A minibinder for a Verrucomicrobiaceae zinc-finger protein

A glycine lay in the middle of the binding site, on a helix where its lack of a side chain left a shallow hollow among leucines and small residues. It belonged to the target, a transcription factor zinc-finger domain-containing protein from Verrucomicrobiaceae. Nothing was measured, and every structure and effect on binding described here was computed.

Target sequence: MKVHNNYCPVCGYDKLAEPPRNRTGGASMEICACCGFQFGVTDDDKGISYDDFRQQWITDGMPWTSTAKKAPKGWNPQTQLGSLALRATLSRVKGRPPRMMLGTPQIA

Starting binder, 86 residues: GKKKRYSLDFEKDEDGLGFIRVDLEKGNYFIILLDEEKKGIYFLIYVNSNLEVIKTIIFKDKKEAKKEFKKALKEAKKIVKKLKKQ

The predicted pose of the binder on its target:
């Protein structure tokens, strides 16, 4: 799975205008339209981790926070977050996938 | 030649991930229980053969997540059994 790093590491929204951090670690200052996390502010200035903010966002009902940008048609926050979690898991196990995922059967 | 395959496998790997693989006539999918112990969040994720997530259920209680995973396994067994009888 190839990633452009335009994914929100908090909520999994995949259409950030720029990566949260550039190559030297400088924050984008972008506010994620989905969850409201601001890269460089929420984390660096306020000391709130991606994980802590995500837990609060989930507790709040996983809202779409931006009023300026509409949620994509068919947006489902649970599926979006599941994709983030799956991507993180697959990165953790790369090179040694579970046996059951090896040799996916073909159905003609 | 083409073949119909209806099978179900269940496995829990060394990382604590629970996996169900369901092979159906139209394709296969996986049901994955993710145990993010450090984050206090558990996921039951349905994934198609293209590794696209088609459904996610999120839990904050490990017992509830495991209960739903066992329920998903039971339902998958019913589906496969029914299709084999056709």
């Amino acid at each position: 799975m190839k990633v452009h790093n335009n994914y929100c590491p908090v909520c999994g929204y995949d259409k950030l205008a720029e990566p949260p951090r550039n190559r030297t670690g400088g924050a984008s200052m972008e506010i994620c339209a989905c969850c409201g996390f601001q890269f460089g502010v929420t984390d660096d200035d306020k000391g709130i981790s991606y994980d802590d903010f995500r837990q609060q966002w989930i507790t709040d009902g996983m809202p779409w926070t931006s009023t300026a940008k509409k949620a994509p048609k068919g947006w489902n926050p649970q599926t979006q977050l599941g994709s983030l979690a799956l991507r993180a898991t697959l990165s953790r196990v790369k090179g040694r996938p579970p046996r059951m995922m090896l040799g996916t059967p073909q159905i003609a | 030649g083409k073949k119909k395959r209806y099978s179900l496998d269940f496995e829990k790997d060394e990382d604590g991930l629970g996996f169900i693989r369901v092979d159906l006539e139209k394709g296969n999918y996986f049901i994955i229980l993710l145990d993010e112990e450090k984050k206090g969040i558990y996921f039951l994720i349905y994934v198609n053969s293209n590794l696209e997530v088609i459904k996610t259920i999120i839990f904050k209680d490990k017992k509830e997540a495991k209960k739903e995973f066992k329920k998903a396994l039971k339902e998958a067994k019913k589906i496969v059994k029914k299709l084999k009888k056709q």

The binder laid a sheet across this helix, with F43, I45 and V47 against target L81, G82, A85 and L86. Its K39, I41 and K60 reached a second helix at target D51, Q55 and T59, while its first strands met the target's tail around M100. Each variant was compared with the reference, the best design so far, beginning with this one. All replacements were in the binder.

The first variant combined R21->M, D23->N and F43->V. R21 had hydrogen-bonded to the backbone of target M100, F43 had covered target L81 and A85, and D23 had no regular partner. With these replacements, the binder was predicted to grip the target far worse. No reliable bound arrangement emerged. Losing either the hydrogen bond or the broad aromatic ring could have been responsible.

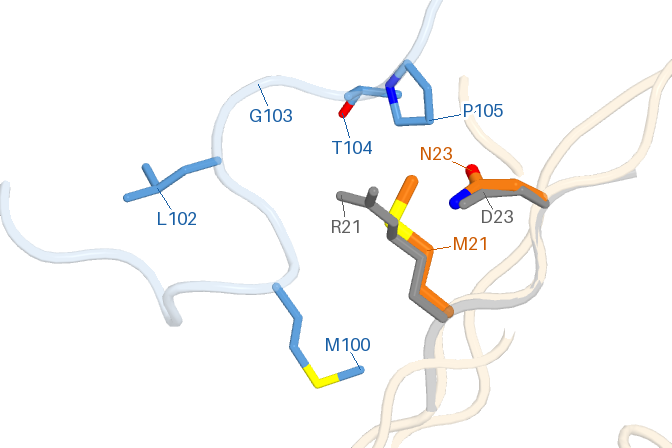
R21->M and D23->N, overlaid on the reference pose near target M100 and L102 to P105, with old side chains gray, new ones orange and target residues blue. Throughout, dashed lines are the polar contacts of just the one model drawn; the discussion ignores those that don't recur across predictions.

Next came E11->Y and T56->A. E11 had formed a salt bridge with target R99 and touched M100, while T56 had rested on target Q78 and G82. For predicted binding, the pair was beneficial, and this variant became the reference. Y11 found no lasting partner and A56 kept only Q78, but the binder shifted, bringing F43 onto target G82 and moving I45 to target L86. The smaller alanine may have let the sheet settle differently, though neither replacement was tried alone.

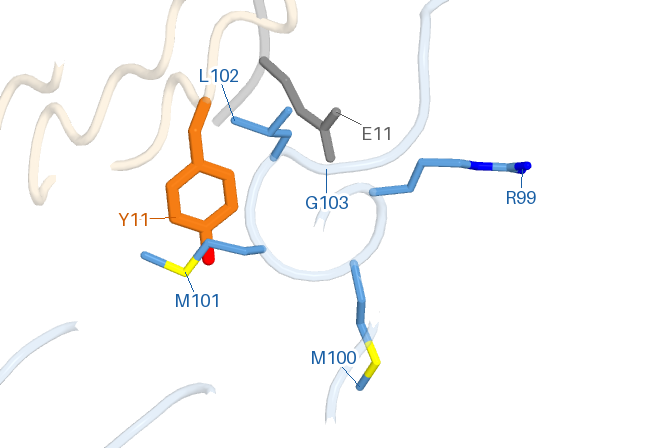
E11->Y beside target R99 to G103.

F10->G, E37->V and I45->V followed. Of the old residues, only I45 had a consistent contact, with target L86. What the set did, basically, was reduce predicted binding sharply. The binder could not be placed with confidence. Valine may have been too short to reach the helix, and glycine may have weakened the first strand.

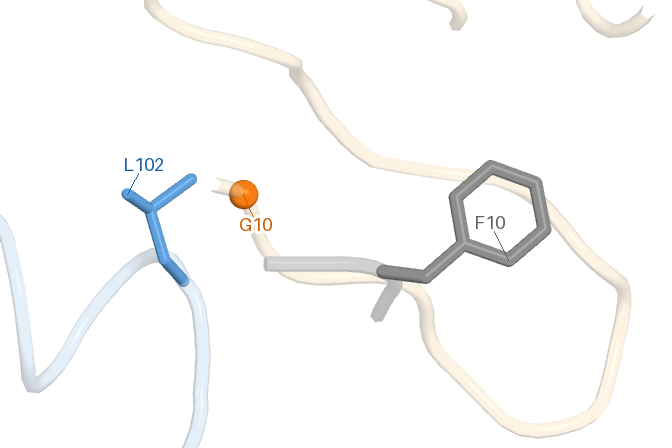
F10->G, overlaid on the reference pose near target L102.

Two lysines changed in K38->H and K55->Q. K38 had no settled contact, and K55 had grazed target T79. With these replacements, the modelled binder gripped the target worse. Its H38 brushed target D51, and its Q55 still only grazed T79. The binder shifted, and although D35 gained a hydrogen bond to target T89, packing against target G82, A85 and L86 was lost, probably at greater cost.

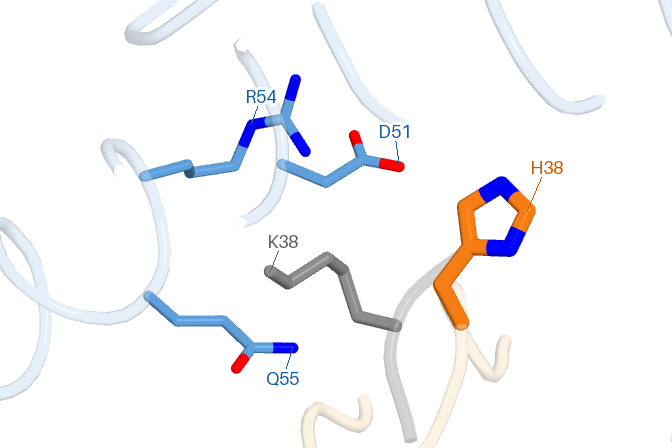
K38->H beside target D51, R54 and Q55.

Another variant carried E36->D, K55->R and A56->F. E36 had formed a salt bridge with target R92, K55 had skimmed target T79, and A56 had sat against target Q78. For computed binding, the combination was very harmful. It gave no dependable complex. A phenyl ring probably needed more room than position 56 offered, and the shorter aspartate may have missed R92.

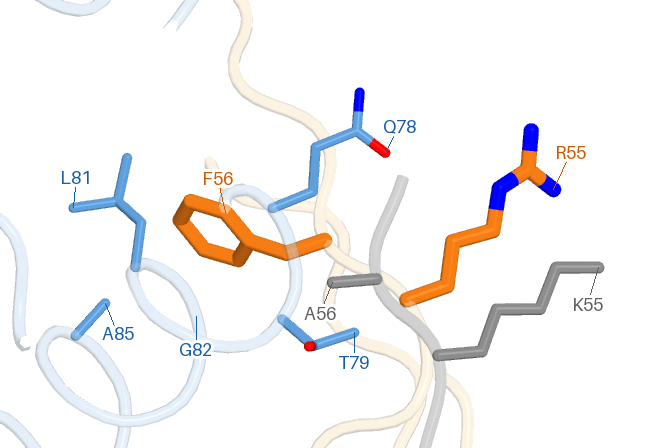
A56->F and K55->R near target Q78, T79 and G82.

Y11->I, F19->Y and V53->F were then made together. In the reference, Y11 had no regular partner, F19 lightly met target L102, and V53 nestled among target T79, S83 and L86. Their predicted effect was to reduce binding greatly. The binder's position became uncertain, perhaps because phenylalanine overfilled the space that valine had occupied.

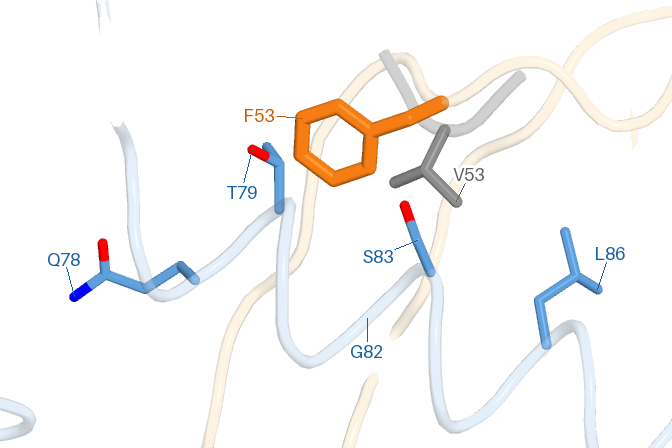
V53->F, overlaid on the reference pose near target T79, S83 and L86.

The next replacements were F30->Y, K39->Q and I45->M. F30 had no persistent contact in the reference, K39 had bonded through its backbone to target Q55, and I45 had leaned on target L86. With these changes, the binder was predicted to grip better, and it became the reference. Y30 lay against target M100 and M101 and hydrogen-bonded to the latter's backbone. Q39 kept the bond to Q55 and added bonds to target R54 and the backbone of D51, while M45 reached target G82. Neutral glutamine plausibly suited a neighbouring arginine better than lysine had, and flexible methionine could follow the glycine hollow, but their shares could not be separated.

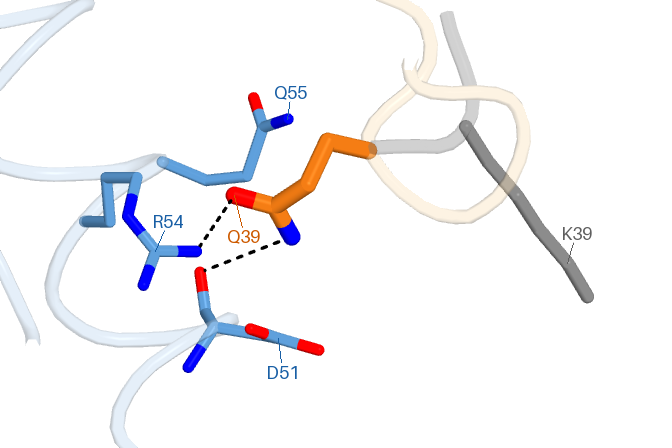
K39->Q near target D51, R54 and Q55, with the old binder overlaid on the new pose.

R5->W was paired with I58->Y. R5 had touched target A108, and binder I58 had fitted against target M62, Q78 and L81. For predicted binding, the pair was very harmful. W5 made no lasting contact, Y58 lost L81, and the binder moved, breaking the backbone bond from Q39 to target Q55. Tyrosine may have been too bulky for this spot between the target helices.

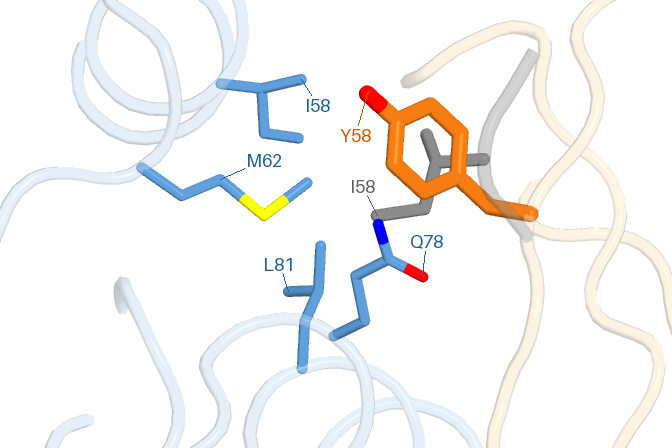
Binder I58->Y among target I58, M62, Q78 and L81.

F43->Q and K60->E altered a ring that had covered target L81, G82 and A85 and a lysine that had hydrogen-bonded to target T59. What they did was cut modelled binding severely. No trustworthy placement remained. Glutamine was probably a poor match for the nonpolar patch, and glutamate could not donate a hydrogen bond as lysine had.

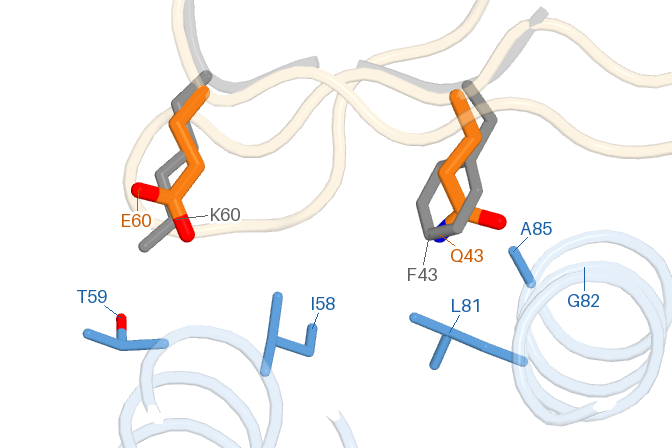
F43->Q and K60->E near target T59, L81, G82 and A85.

The same two residues, with the same contacts, next underwent F43->Y and K60->R. With this pair, the binder was expected to grip the target better, and it became the reference. Y43 retained the ring's contacts. R60 kept the bond to target T59, added bonds to the side chain and backbone of target Q55, and lay against target I58. Elsewhere, M45 gained target L86, and binder I58 lost target M62 but made a backbone hydrogen bond to target Q78. Arginine's reach and extra donors offered a likely explanation, although tyrosine may have contributed.

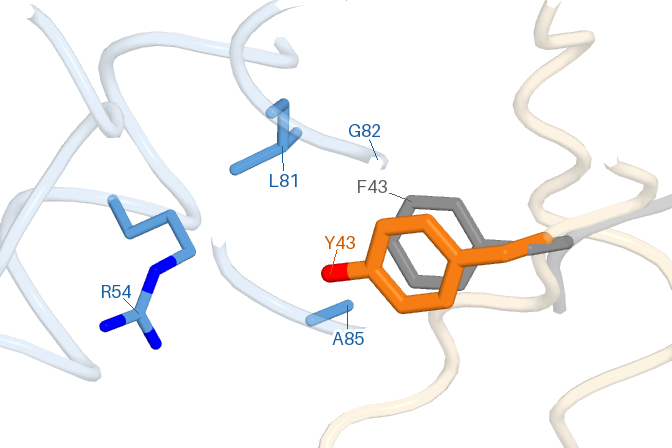
F43->Y beside target R54, L81, G82 and A85.

Q39->Y came with V53->L. Q39 had hydrogen-bonded to target D51, R54 and Q55, and V53 had contacted target T79, S83 and L86. For computed binding, these replacements were very harmful. Y39 rested on D51 and Q55 but kept only its backbone bond, and L53 exchanged L86 for target G82. As the binder shifted, Y43 and M45 both left that glycine, suggesting that leucine had crowded them out.

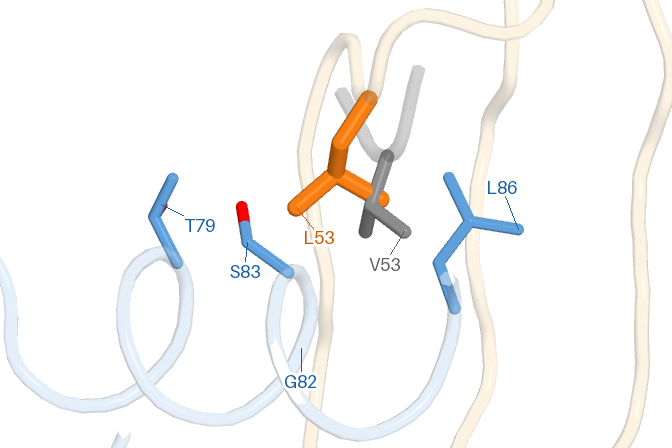
V53->L against target T79, G82, S83 and L86.

K12->I and L51->D lay at the margin, where K12 had no regular contact and L51 had just reached target L86 and L90. Their effect was to lower predicted binding steeply. I12 found no partner, and the new aspartate only brushed L86. The binder shifted, and Q39 traded its bonds to target D51 and R54 for bonds to D52 and Q55. A charge beside nonpolar leucines may have driven the move.

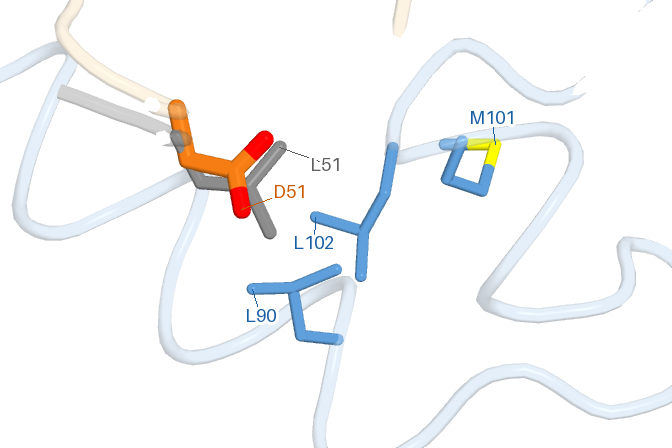
L51->D near target L90, M101 and L102.

K4->F, F19->L and Y30->I were tried together. F19 had lain against target M100 and M101, whereas neither K4 nor Y30 held a steady contact in this reference. With these replacements, the modelled binder gripped worse. L19 scarcely reached M100, F4 and I30 found no partners, and a shift cost R60 its bond to the backbone of target Q55. Leucine probably gave the methionines less surface to rest on.

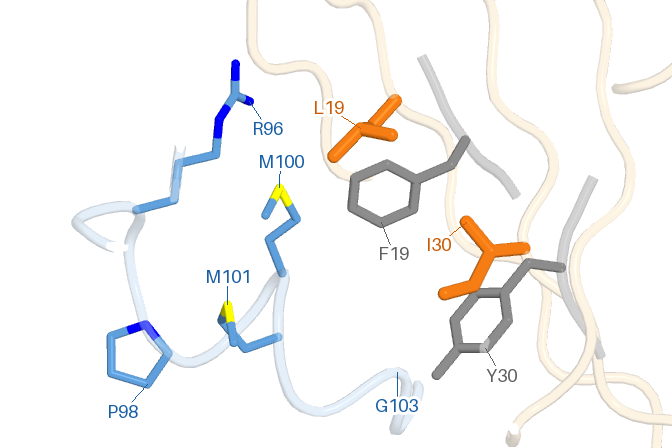
F19->L and Y30->I near target P98, M100 and M101.

A further variant held L34->Y, Y43->L and I58->Q. L34 had touched target T89, Y43 had spanned target L81, G82 and A85, and binder I58 had both packed against and bonded to target Q78. For predicted binding, the set was very harmful. In the shifted complex, Y34 met A85, L43 reached only L81, and Q58 hydrogen-bonded to Q78 without packing against it. Thinner nonpolar cover of the helix was a likely cause.

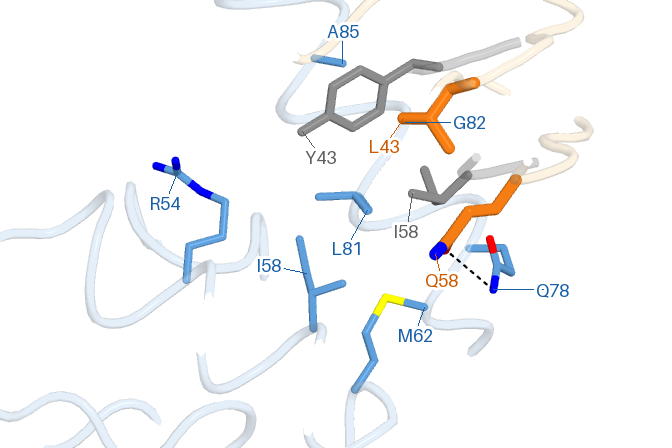
Y43->L and I58->Q near target Q78, L81, G82 and A85.

Y30->F, E36->S and L51->K followed. Y30 had no firm contact, E36 had skimmed target R92, and L51 had grazed target L86 and L90. What these replacements did was reduce computed binding. F30 met target M100, K51 lay against L90, and S36 had no partner, while the binder moved and Q39 lost its hydrogen bond to target D51. Charge at binder position 51 may again have been unfavorable, but the contacts did not settle the cause.

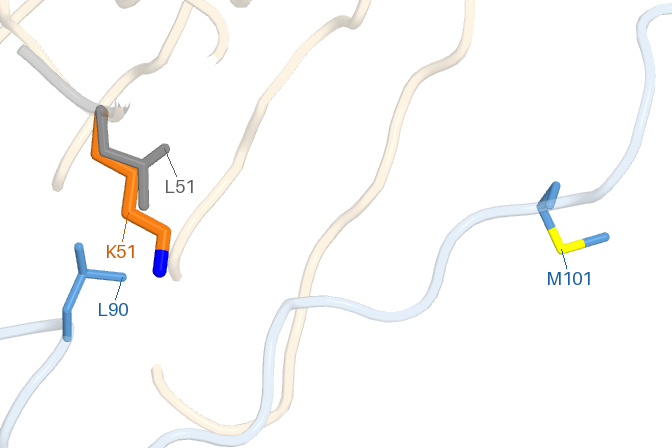
L51->K near target L90 and M101.

L17->F and I79->L changed a strand residue and a helix residue, neither in regular contact with the target. With this pair, the binder was predicted to grip about the same, and the reference was kept. F17 gained a contact with target M101 that apparently added little, and L79 made none.

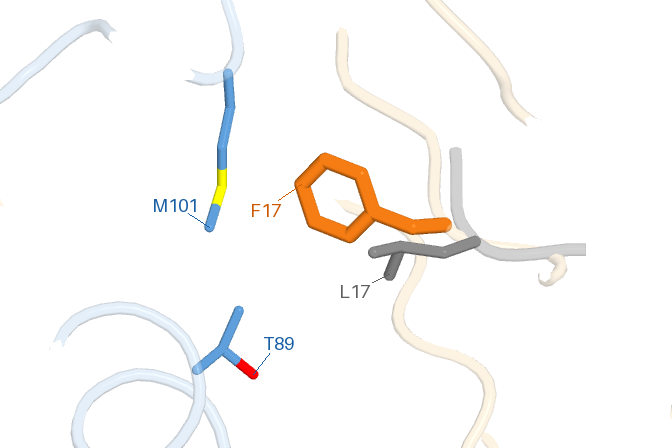
L17->F near target T89 and M101.

The best design overall carried E11->Y, F30->Y, K39->Q, F43->Y, I45->M, T56->A and K60->R. It was predicted to bind far better than the start, and its interface was modelled with confidence.

Final binder: GKKKRYSLDFYKDEDGLGFIRVDLEKGNYYIILLDEEKQGIYYLMYVNSNLEVIKAIIFRDKKEAKKEFKKALKEAKKIVKKLKKQ

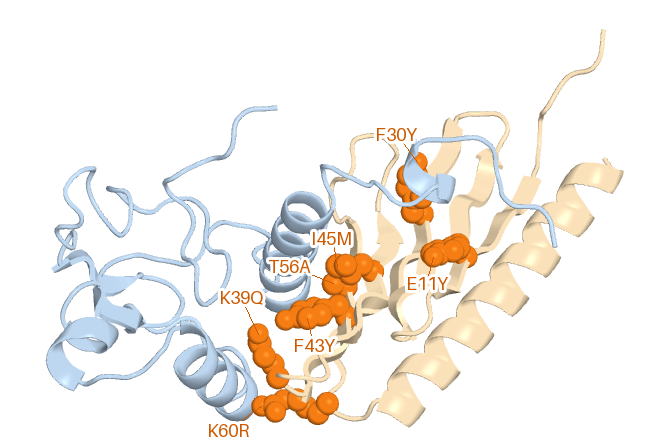
The final complex, with the target pale blue, the binder pale orange and side chains that differ from the start as orange spheres.

Because every variant held several replacements, the preferences at single positions remained inferences. The predictions favored a close, largely nonpolar fit to the helix around target G82. On the binder, this meant an aromatic ring at 43, methionine at 45, valine at 53, a small residue at 56 and isoleucine at 58, supported by the unvaried I41 and V47. Against target D51, R54, Q55 and T59, they favored hydrogen-bonding side chains, with glutamine at binder position 39 and arginine at 60. Binder F19 supplied a surface for the methionines of the target's tail.

The predictions disfavored variants that removed the ring at binder position 43, shortened 45, enlarged 53, put an aromatic ring at 39, 56 or 58, or placed glutamine at 58, glutamate at 60 or either charge at 51. The favored binder covered the glycine hollow without crowding it and held the neighbouring helix with hydrogen bonds.